# Tuning a helical minibinder against a PadR regulator

The target is a PadR family transcriptional regulator from Coriobacteriales, or possibly one domain of it.

Target sequence: MDAQLKRGFLDICVLAAIARKDSYGYQIIRDAPASLELSESTLYPILKRLAKQHFLSEYTREHNGRLRKYYSITDTGRLELSRFIADEASITDILSYIKEGASS

The site spans two kinds of surface. The target's helices present Gly25, Tyr26, Glu40, Ser41, Tyr44, Pro45, Leu47 and Lys48. Its neighbouring strands and loops add a more polar patch that includes Glu58, His63, Asn64, Arg66, Arg68 and Lys69.

The starting minibinder has 80 residues: SVLEFMKRLLMEFLNKIHDVIVNMEDLTEEDVETLFDLFMDYGEDAVEKEYPGRTVSKEDVKELRKMFKAEVAMRRAAHQ

Predicted starting complex, target first:
Amino acid sequence: MDAQLKRGFLDICVLAAIARKDSYGYQIIRDAPASLELSESTLYPILKRLAKQHFLSEYTREHNGRLRKYYSITDTGRLELSRFIADEASITDILSYIKEGASS
Amino acid sequence: SVLEFMKRLLMEFLNKIHDVIVNMEDLTEEDVETLFDLFMDYGEDAVEKEYPGRTVSKEDVKELRKMFKAEVAMRRAAHQ
Repeated sequence: MDAQLKRGFLDICVLAAIARKDSYGYQIIRDAPASLELSESTLYPILKRLAKQHFLSEYTREHNGRLRKYYSITDTGRLELSRFIADEASITDILSYIKEGASS
Repeated sequence: SVLEFMKRLLMEFLNKIHDVIVNMEDLTEEDVETLFDLFMDYGEDAVEKEYPGRTVSKEDVKELRKMFKAEVAMRRAAHQ
């Protein structure tokens, strides 16, 4: 898979994870589906990009007796998720086309 | 000891993220603190498993933070 294409897909997956609940970095890794293969080295650049694009905001909160940086989705971030979902029908059609080729 | 265990994990973590810390042009002090926090989350879980009932002291966290920052700075300087 093209690295830039995979990067954009992972960015949306991370954004969706945070939309479900405000999260700190390690929590995102622990809670993510294993199929994403999310790791420390891939997660932090994603979080930095999403924050730079104003899709996330940051705040500090105590967890287990230590202050941790939490990420929360912004209104702009929710709009970005909506744009991705709006293309769902096209994505589904393309995946179906690919699946038919693979089973022939 | 817990501290020596954590020091080994710290070096393993730094090796894992080496490419990120040397290649990121705009790595700030806040970025380094966030990466340290990520390491500490992982390390405290590992301490709980390996040494049940033990924790990393505040003094040991200060030592680990100092070592982490020094290592990040050293790796970036050597790379550039």

Each design is built on and compared with the parent sequence, meaning the best one so far. All structures and outcomes here are computed predictions, and real binding may differ.

## 1. Asp31 to Gly and Asp45 to Ser

Changing Asp31 to Gly and Asp45 to Ser, both in the binder's second helix, gives a design predicted to bind worse. Two negative charges go, and glycine tends to loosen a helix. Neither this design nor its parent is placed reliably on the target, however, so the loss cannot be traced to a contact or to either substitution.

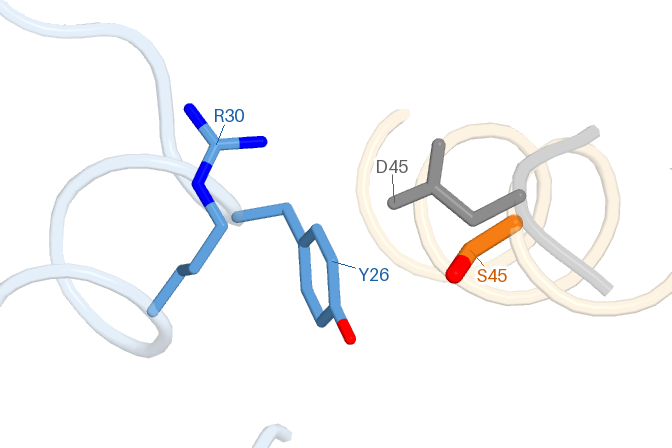
Asp45 to Ser near target Tyr26 and Arg30, with the old side chain in gray, the new one in orange and target residues in blue. In every panel, a dashed line is a polar contact in that particular model; the discussion ignores those that don't recur across predictions.

## 2. Asp31 to Val

With Asp31 to Val alone, the binder is predicted to bind worse. There is still no dependable pose to interpret. The carboxylate may be useful, or the branched valine may sit poorly in the second helix.

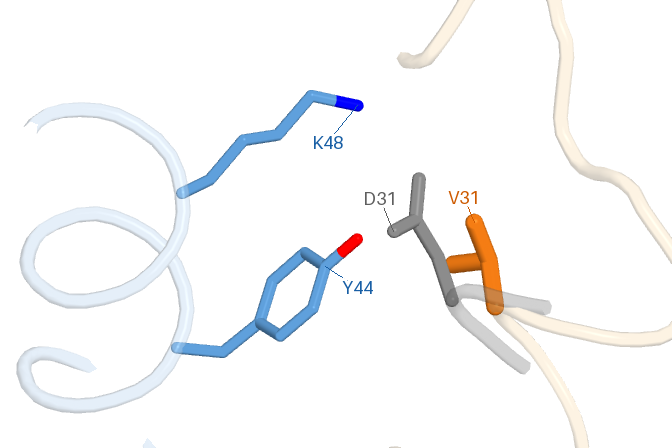
Asp31 to Val, with target Tyr44 and Lys48.

## 3. Lys16 to Phe

Lys16 to Phe, in the first helix, leaves predicted binding about the same. Trading a flexible, positive side chain for an aromatic ring does not settle the binder on the target, and the substitution is not kept.

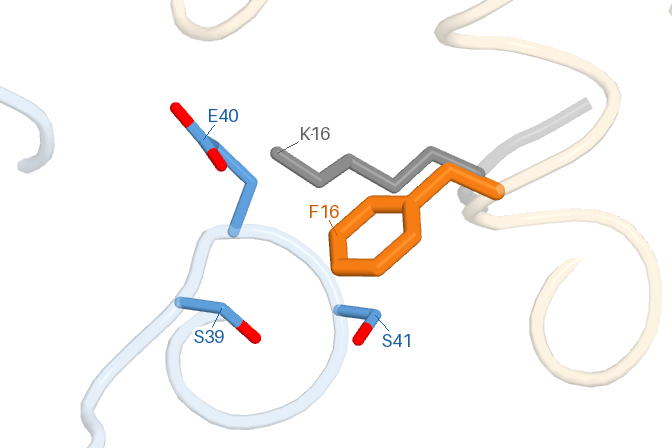
Lys16 to Phe, with target Ser39, Glu40 and Ser41.

## 4. Asp37 to Tyr and Leu38 to Tyr

The second-helix pair Asp37 to Tyr and Leu38 to Tyr is predicted to bind about as well as the parent sequence. A defined pose does appear, with Tyr37 against target Leu67 and Lys69, and Tyr38 against target Gly25 and Tyr44. Plausible contacts alone do not make a better design, and the parent sequence stays.

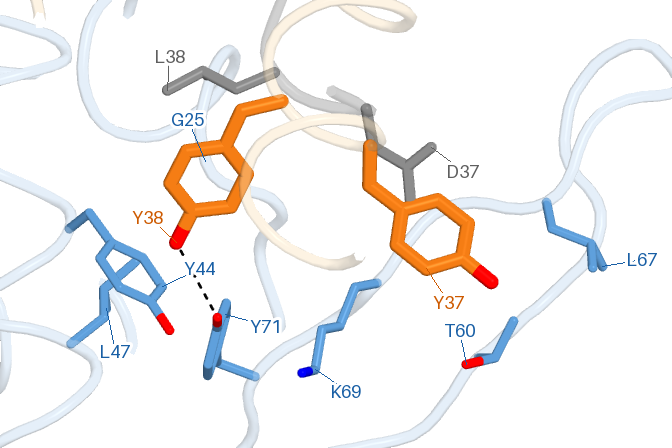
Asp37 to Tyr and Leu38 to Tyr, with target residues including Gly25, Tyr44, Leu67 and Lys69.

## 5. Asp31 to Leu

Asp31 to Leu is predicted to bind worse, and its placement is uncertain. Leucine suits helices well, so poor helix formation cannot account for every loss at this position. Glycine, valine and leucine all remove the carboxylate, which suggests that the acid itself matters.

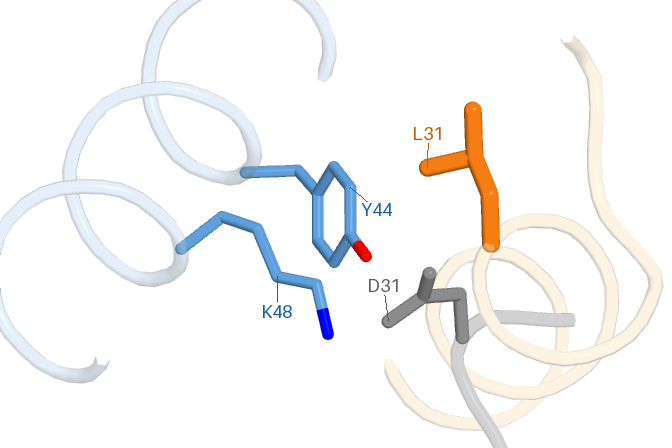
Asp31 to Leu, with target Tyr44 and Lys48.

## 6. Phe13 to Asn and Asp41 to Arg

Together, Phe13 to Asn and Asp41 to Arg make predicted binding worse. One removes a large hydrophobic group from the first helix, and the other reverses a charge on the second. Either could be costly, but there are no trustworthy contacts to consult.

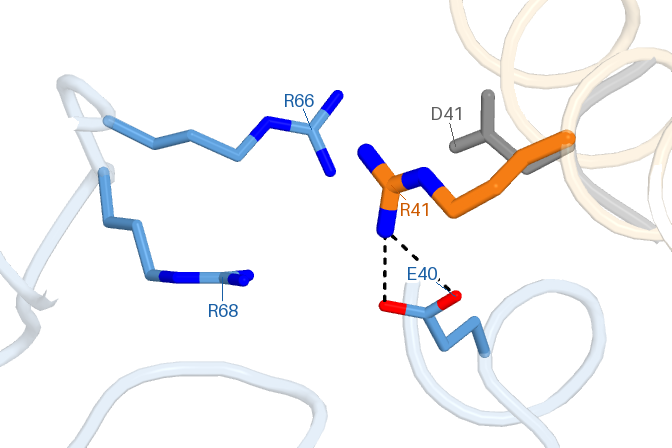
Asp41 to Arg near target Glu40, Arg66 and Arg68, with the old binder laid onto the new pose.

## 7. Met24 to Glu

Met24 to Glu makes no appreciable difference to predicted binding. It puts a charge in the loop between the first two helices, and the binder's position remains unresolved. The starting design is still the parent sequence.

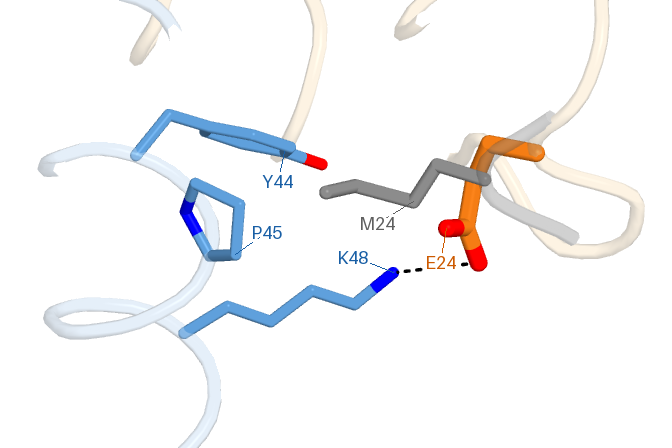
Met24 to Glu, with target Tyr44, Pro45 and Lys48.

## 8. Asp37 to Gly

With Asp37 to Gly in the second helix, the design is predicted to bind far better. The binder now takes a defined pose, although Gly37 itself only grazes target Arg66, too little to explain the gain.

Both designs that replace Asp37 acquire a pose, so the aspartate may obstruct docking. Glycine, having no side chain, may also let the helix approach closely enough for its neighbours to engage. This design becomes the parent sequence.

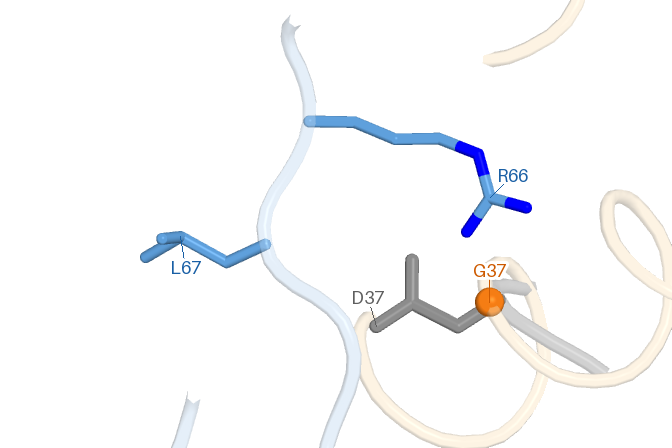
Asp37 to Gly, with target Arg66 and Leu67.

## 9. Lys16 to Gln and Asp45 to Thr

Combining Lys16 to Gln with Asp45 to Thr yields a design predicted to bind far worse. In the parent sequence, Lys16 only brushes target Glu40 and Ser41, whereas Asp45 lies against target Tyr26 and hydrogen bonds to it. After the substitutions, the binder has no reliable pose. Loss of that hydrogen bond is a reasonable suspect, but neither change is tested alone.

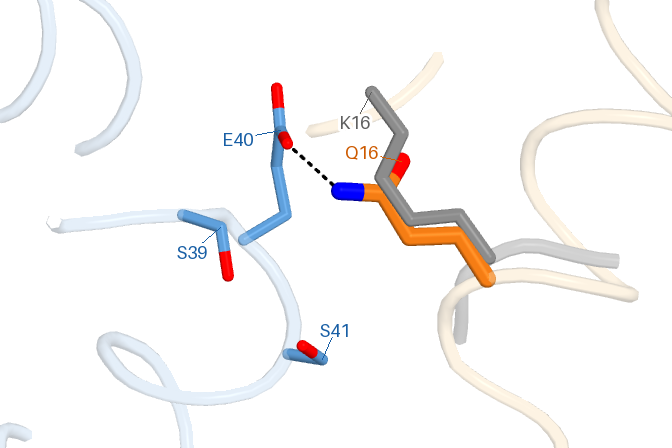
Lys16 to Gln, with target Ser39, Glu40 and Ser41.

## 10. Phe13 to Val

The binder is predicted to bind worse with Phe13 to Val. The phenylalanine ring reaches from the first helix to rest on target Glu40, while valine makes no lasting contact. Even a charged residue offers carbon atoms to pack against, and valine is probably too short to reach them.

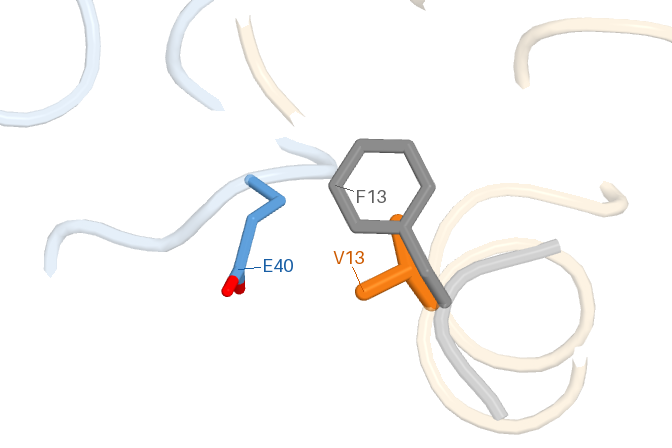
Phe13 to Val, with target Glu40.

## 11. Glu30 to Ala and Arg65 to Lys

Predicted binding is essentially unchanged by Glu30 to Ala with Arg65 to Lys. Glu30, in the second helix, forms a salt bridge with target Lys69 but also sits near the negative target Glu58. Alanine gives up both the attraction and the repulsion, which may cancel. Position 65, in the third helix, has no stable target contact with either side chain. Neither substitution is kept.

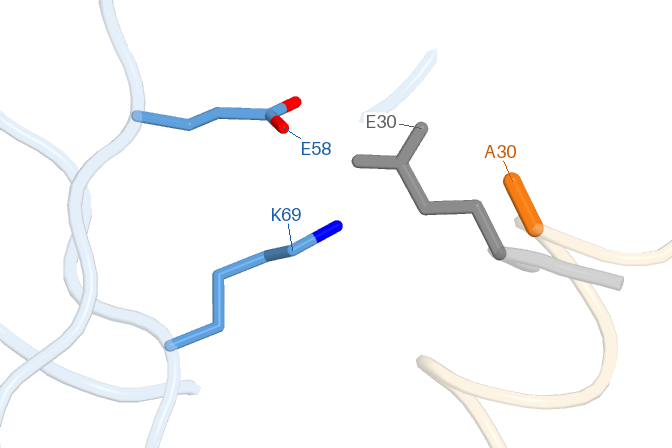
Glu30 to Ala, with target Glu58 and Lys69.

## 12. Met24 to Glu and Thr34 to Ala

A design carrying Met24 to Glu and Thr34 to Ala is predicted to bind far worse. In the loop, Met24 lies against target Tyr44 and Lys48, while glutamate only skims that lysine. In the second helix, Thr34 contacts target Tyr44 and Lys69 and hydrogen bonds to the latter. Alanine retains only the tyrosine contact.

Met24 to Glu is neutral in design 7, but that parent has no settled interface to lose. The cost here could therefore come from either substitution or both.

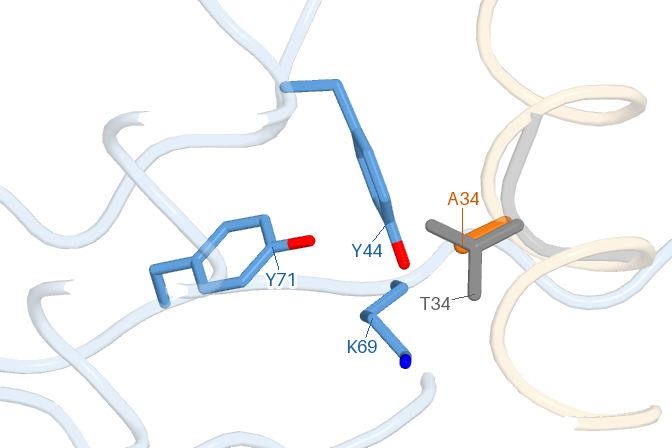
Thr34 to Ala, with target Tyr44, Lys69 and Tyr71.

## 13. Val20 to Leu

Val20 to Leu, in the first helix, is predicted to bind worse. Valine touches target Ser41, whereas leucine leaves it for target Tyr44 and Pro45. Elsewhere, binder Leu38 loses its contact with target Tyr26, suggesting that the bulkier branched side chain shifts the binder.

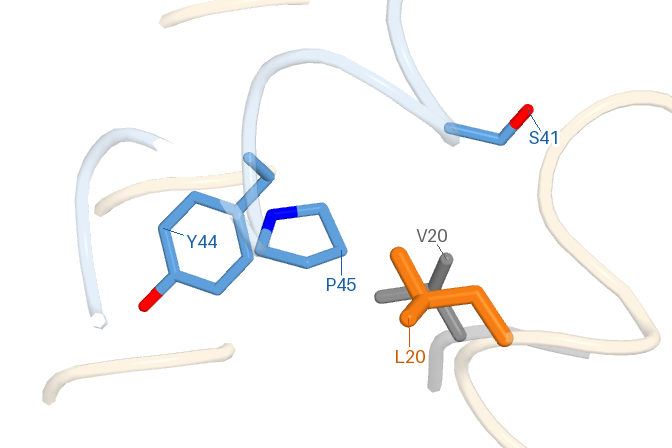
Val20 to Leu, with target Ser41, Tyr44 and Pro45.

## 14. Val20 to Met

At the same position, Val20 to Met is predicted to bind better. Methionine keeps the contact with target Ser41 and also reaches target Tyr44 and Pro45. It is close to leucine in size, so the difference probably lies in shape: a flexible, unbranched chain can follow the surface of the target helix. Met20 joins Gly37 in the parent sequence.

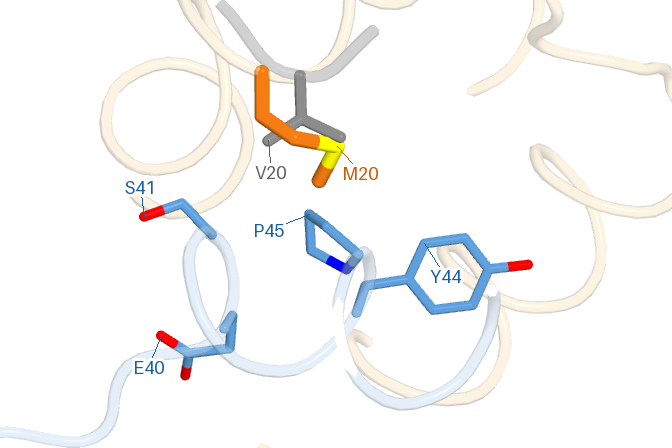
Val20 to Met, with target Glu40, Ser41, Tyr44 and Pro45.

## 15. Leu38 to Phe and Tyr42 to Arg

With Leu38 to Phe and Tyr42 to Arg, a turn apart on the second helix, the design is predicted to bind better. Leu38 contacts target Gly25, Tyr26 and Glu40. Phenylalanine exchanges the Tyr26 contact for target Tyr44 and Leu47, hydrophobic partners that suit its ring. Arg42 rests on target Tyr26, as the tyrosine does, and adds a salt bridge to target Glu40.

Binder Ile17 loses its contact with target Glu40, but the new packing, the charge pair or both apparently outweigh that. Both substitutions are carried forward.

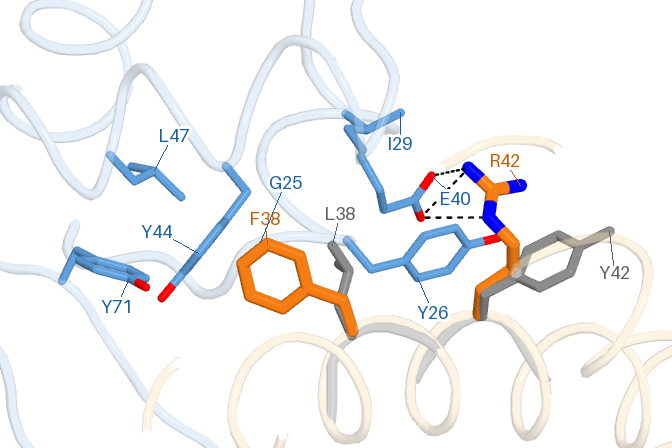
Leu38 to Phe and Tyr42 to Arg, with target residues including Gly25, Tyr26, Glu40, Tyr44 and Leu47.

## 16. Leu35 to Phe

Changing Leu35 to Phe in the second helix worsens predicted binding. Both side chains meet target Tyr44, so the ring gains no new partner. Meanwhile binder Ile17 loses target Ser41, and binder Asp26 loses its salt bridge and backbone hydrogen bond to target Lys48. The extra bulk may push these parts of the interface apart.

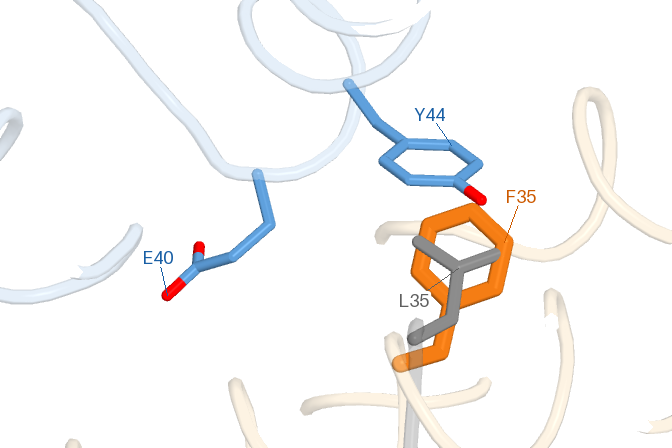
Leu35 to Phe, with target Glu40 and Tyr44.

## 17. Lys58 to Thr

Lys58 to Thr is predicted to bind much like the parent sequence. This third-helix lysine makes only glancing contact with target Gly65, and threonine has no persistent contact, so little seems to be at stake. The substitution is not kept.

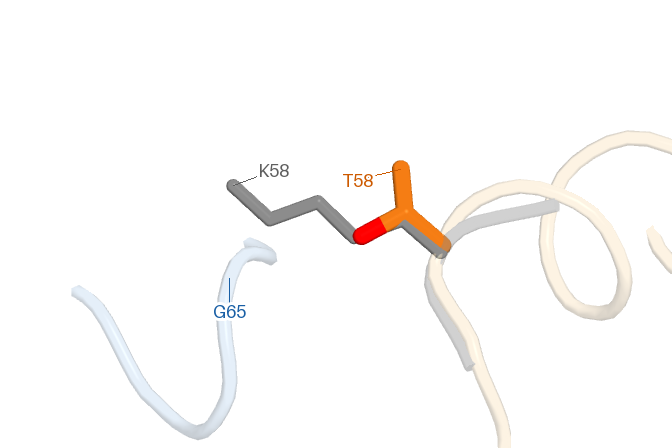
Lys58 to Thr, with target Gly65.

## 18. Met20 to Asp

With Met20 to Asp, the binder is predicted to bind worse. Aspartate stays against target Ser41 and gains a hydrogen bond to it, but does not reach target Tyr44 or Pro45. Hydrogen bonds from the binder's Asp26 to target Lys48 and from its Glu44 to target Asn64 also disappear. The new polar contact seems a poor trade for methionine's broader packing.

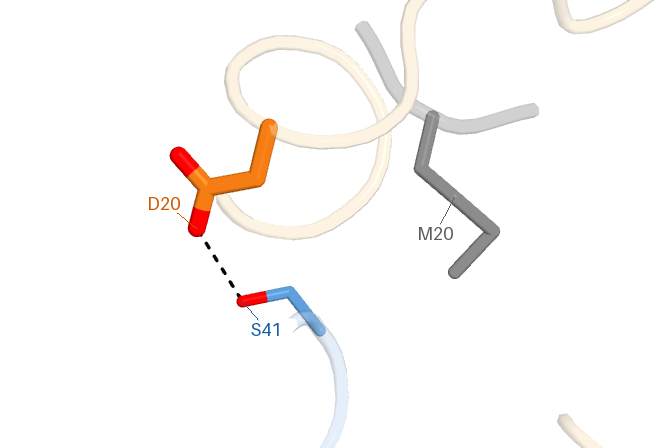
Met20 to Asp near target Ser41, with the old binder laid onto the new pose.

## What this target wants from a binder

The best overall is design 15, which is predicted to bind far better than the start and has a confidently modelled interface. It carries Val20 to Met, Asp37 to Gly, Leu38 to Phe and Tyr42 to Arg.

Final sequence: SVLEFMKRLLMEFLNKIHDMIVNMEDLTEEDVETLFGFFMDRGEDAVEKEYPGRTVSKEDVKELRKMFKAEVAMRRAAHQ

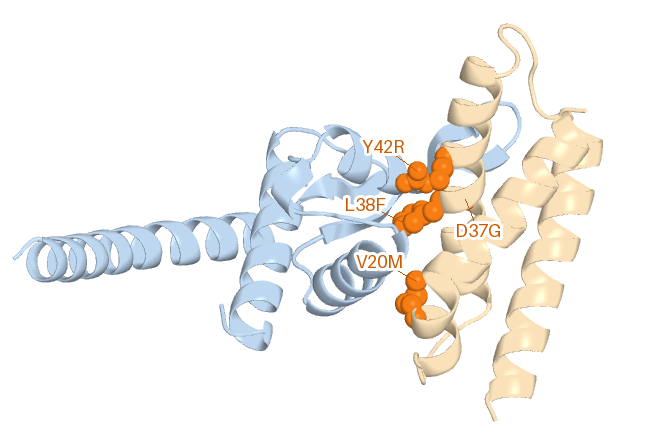
The final complex, with the target in pale blue, the binder in pale orange and side chains that differ from the start as orange spheres.

The predictions favor a binder whose second helix carries most of the interface, with glycine at position 37, the substitution that brings the largest gain. Hydrophobic packing centres on target Tyr44, which meets the binder's Met20, Leu35 and Phe38. Position 20 does best with a long, flexible, nonpolar side chain, and Phe38 is favored in combination with Arg42, which pairs with target Glu40. From the first helix, a large ring at position 13 covers that same glutamate, and Ile17 rests on target Ser41.

Around this core, the predictions favor polar groups matched to the target. Binder Asp26 and Asp31 pair with target Lys48, and Asp31 also hydrogen bonds to target Tyr44, which may explain why each design replacing it fares worse. Thr34 hydrogen bonds to target Lys69, and Asp45 to target Tyr26. Asp41 pairs with target Arg66 and Arg68, and Glu44 with target Arg66. Among these polar residues, only Asp31 is tested alone, so the case for the others rests on modelled contacts and, for some, paired substitutions.

The predictions argue against aspartate at 37, hydrophobic residues at 31, valine at 13, leucine or aspartate at 20, and phenylalanine at 35. The substitutions tried at positions 30, 58 and 65 make little predicted difference.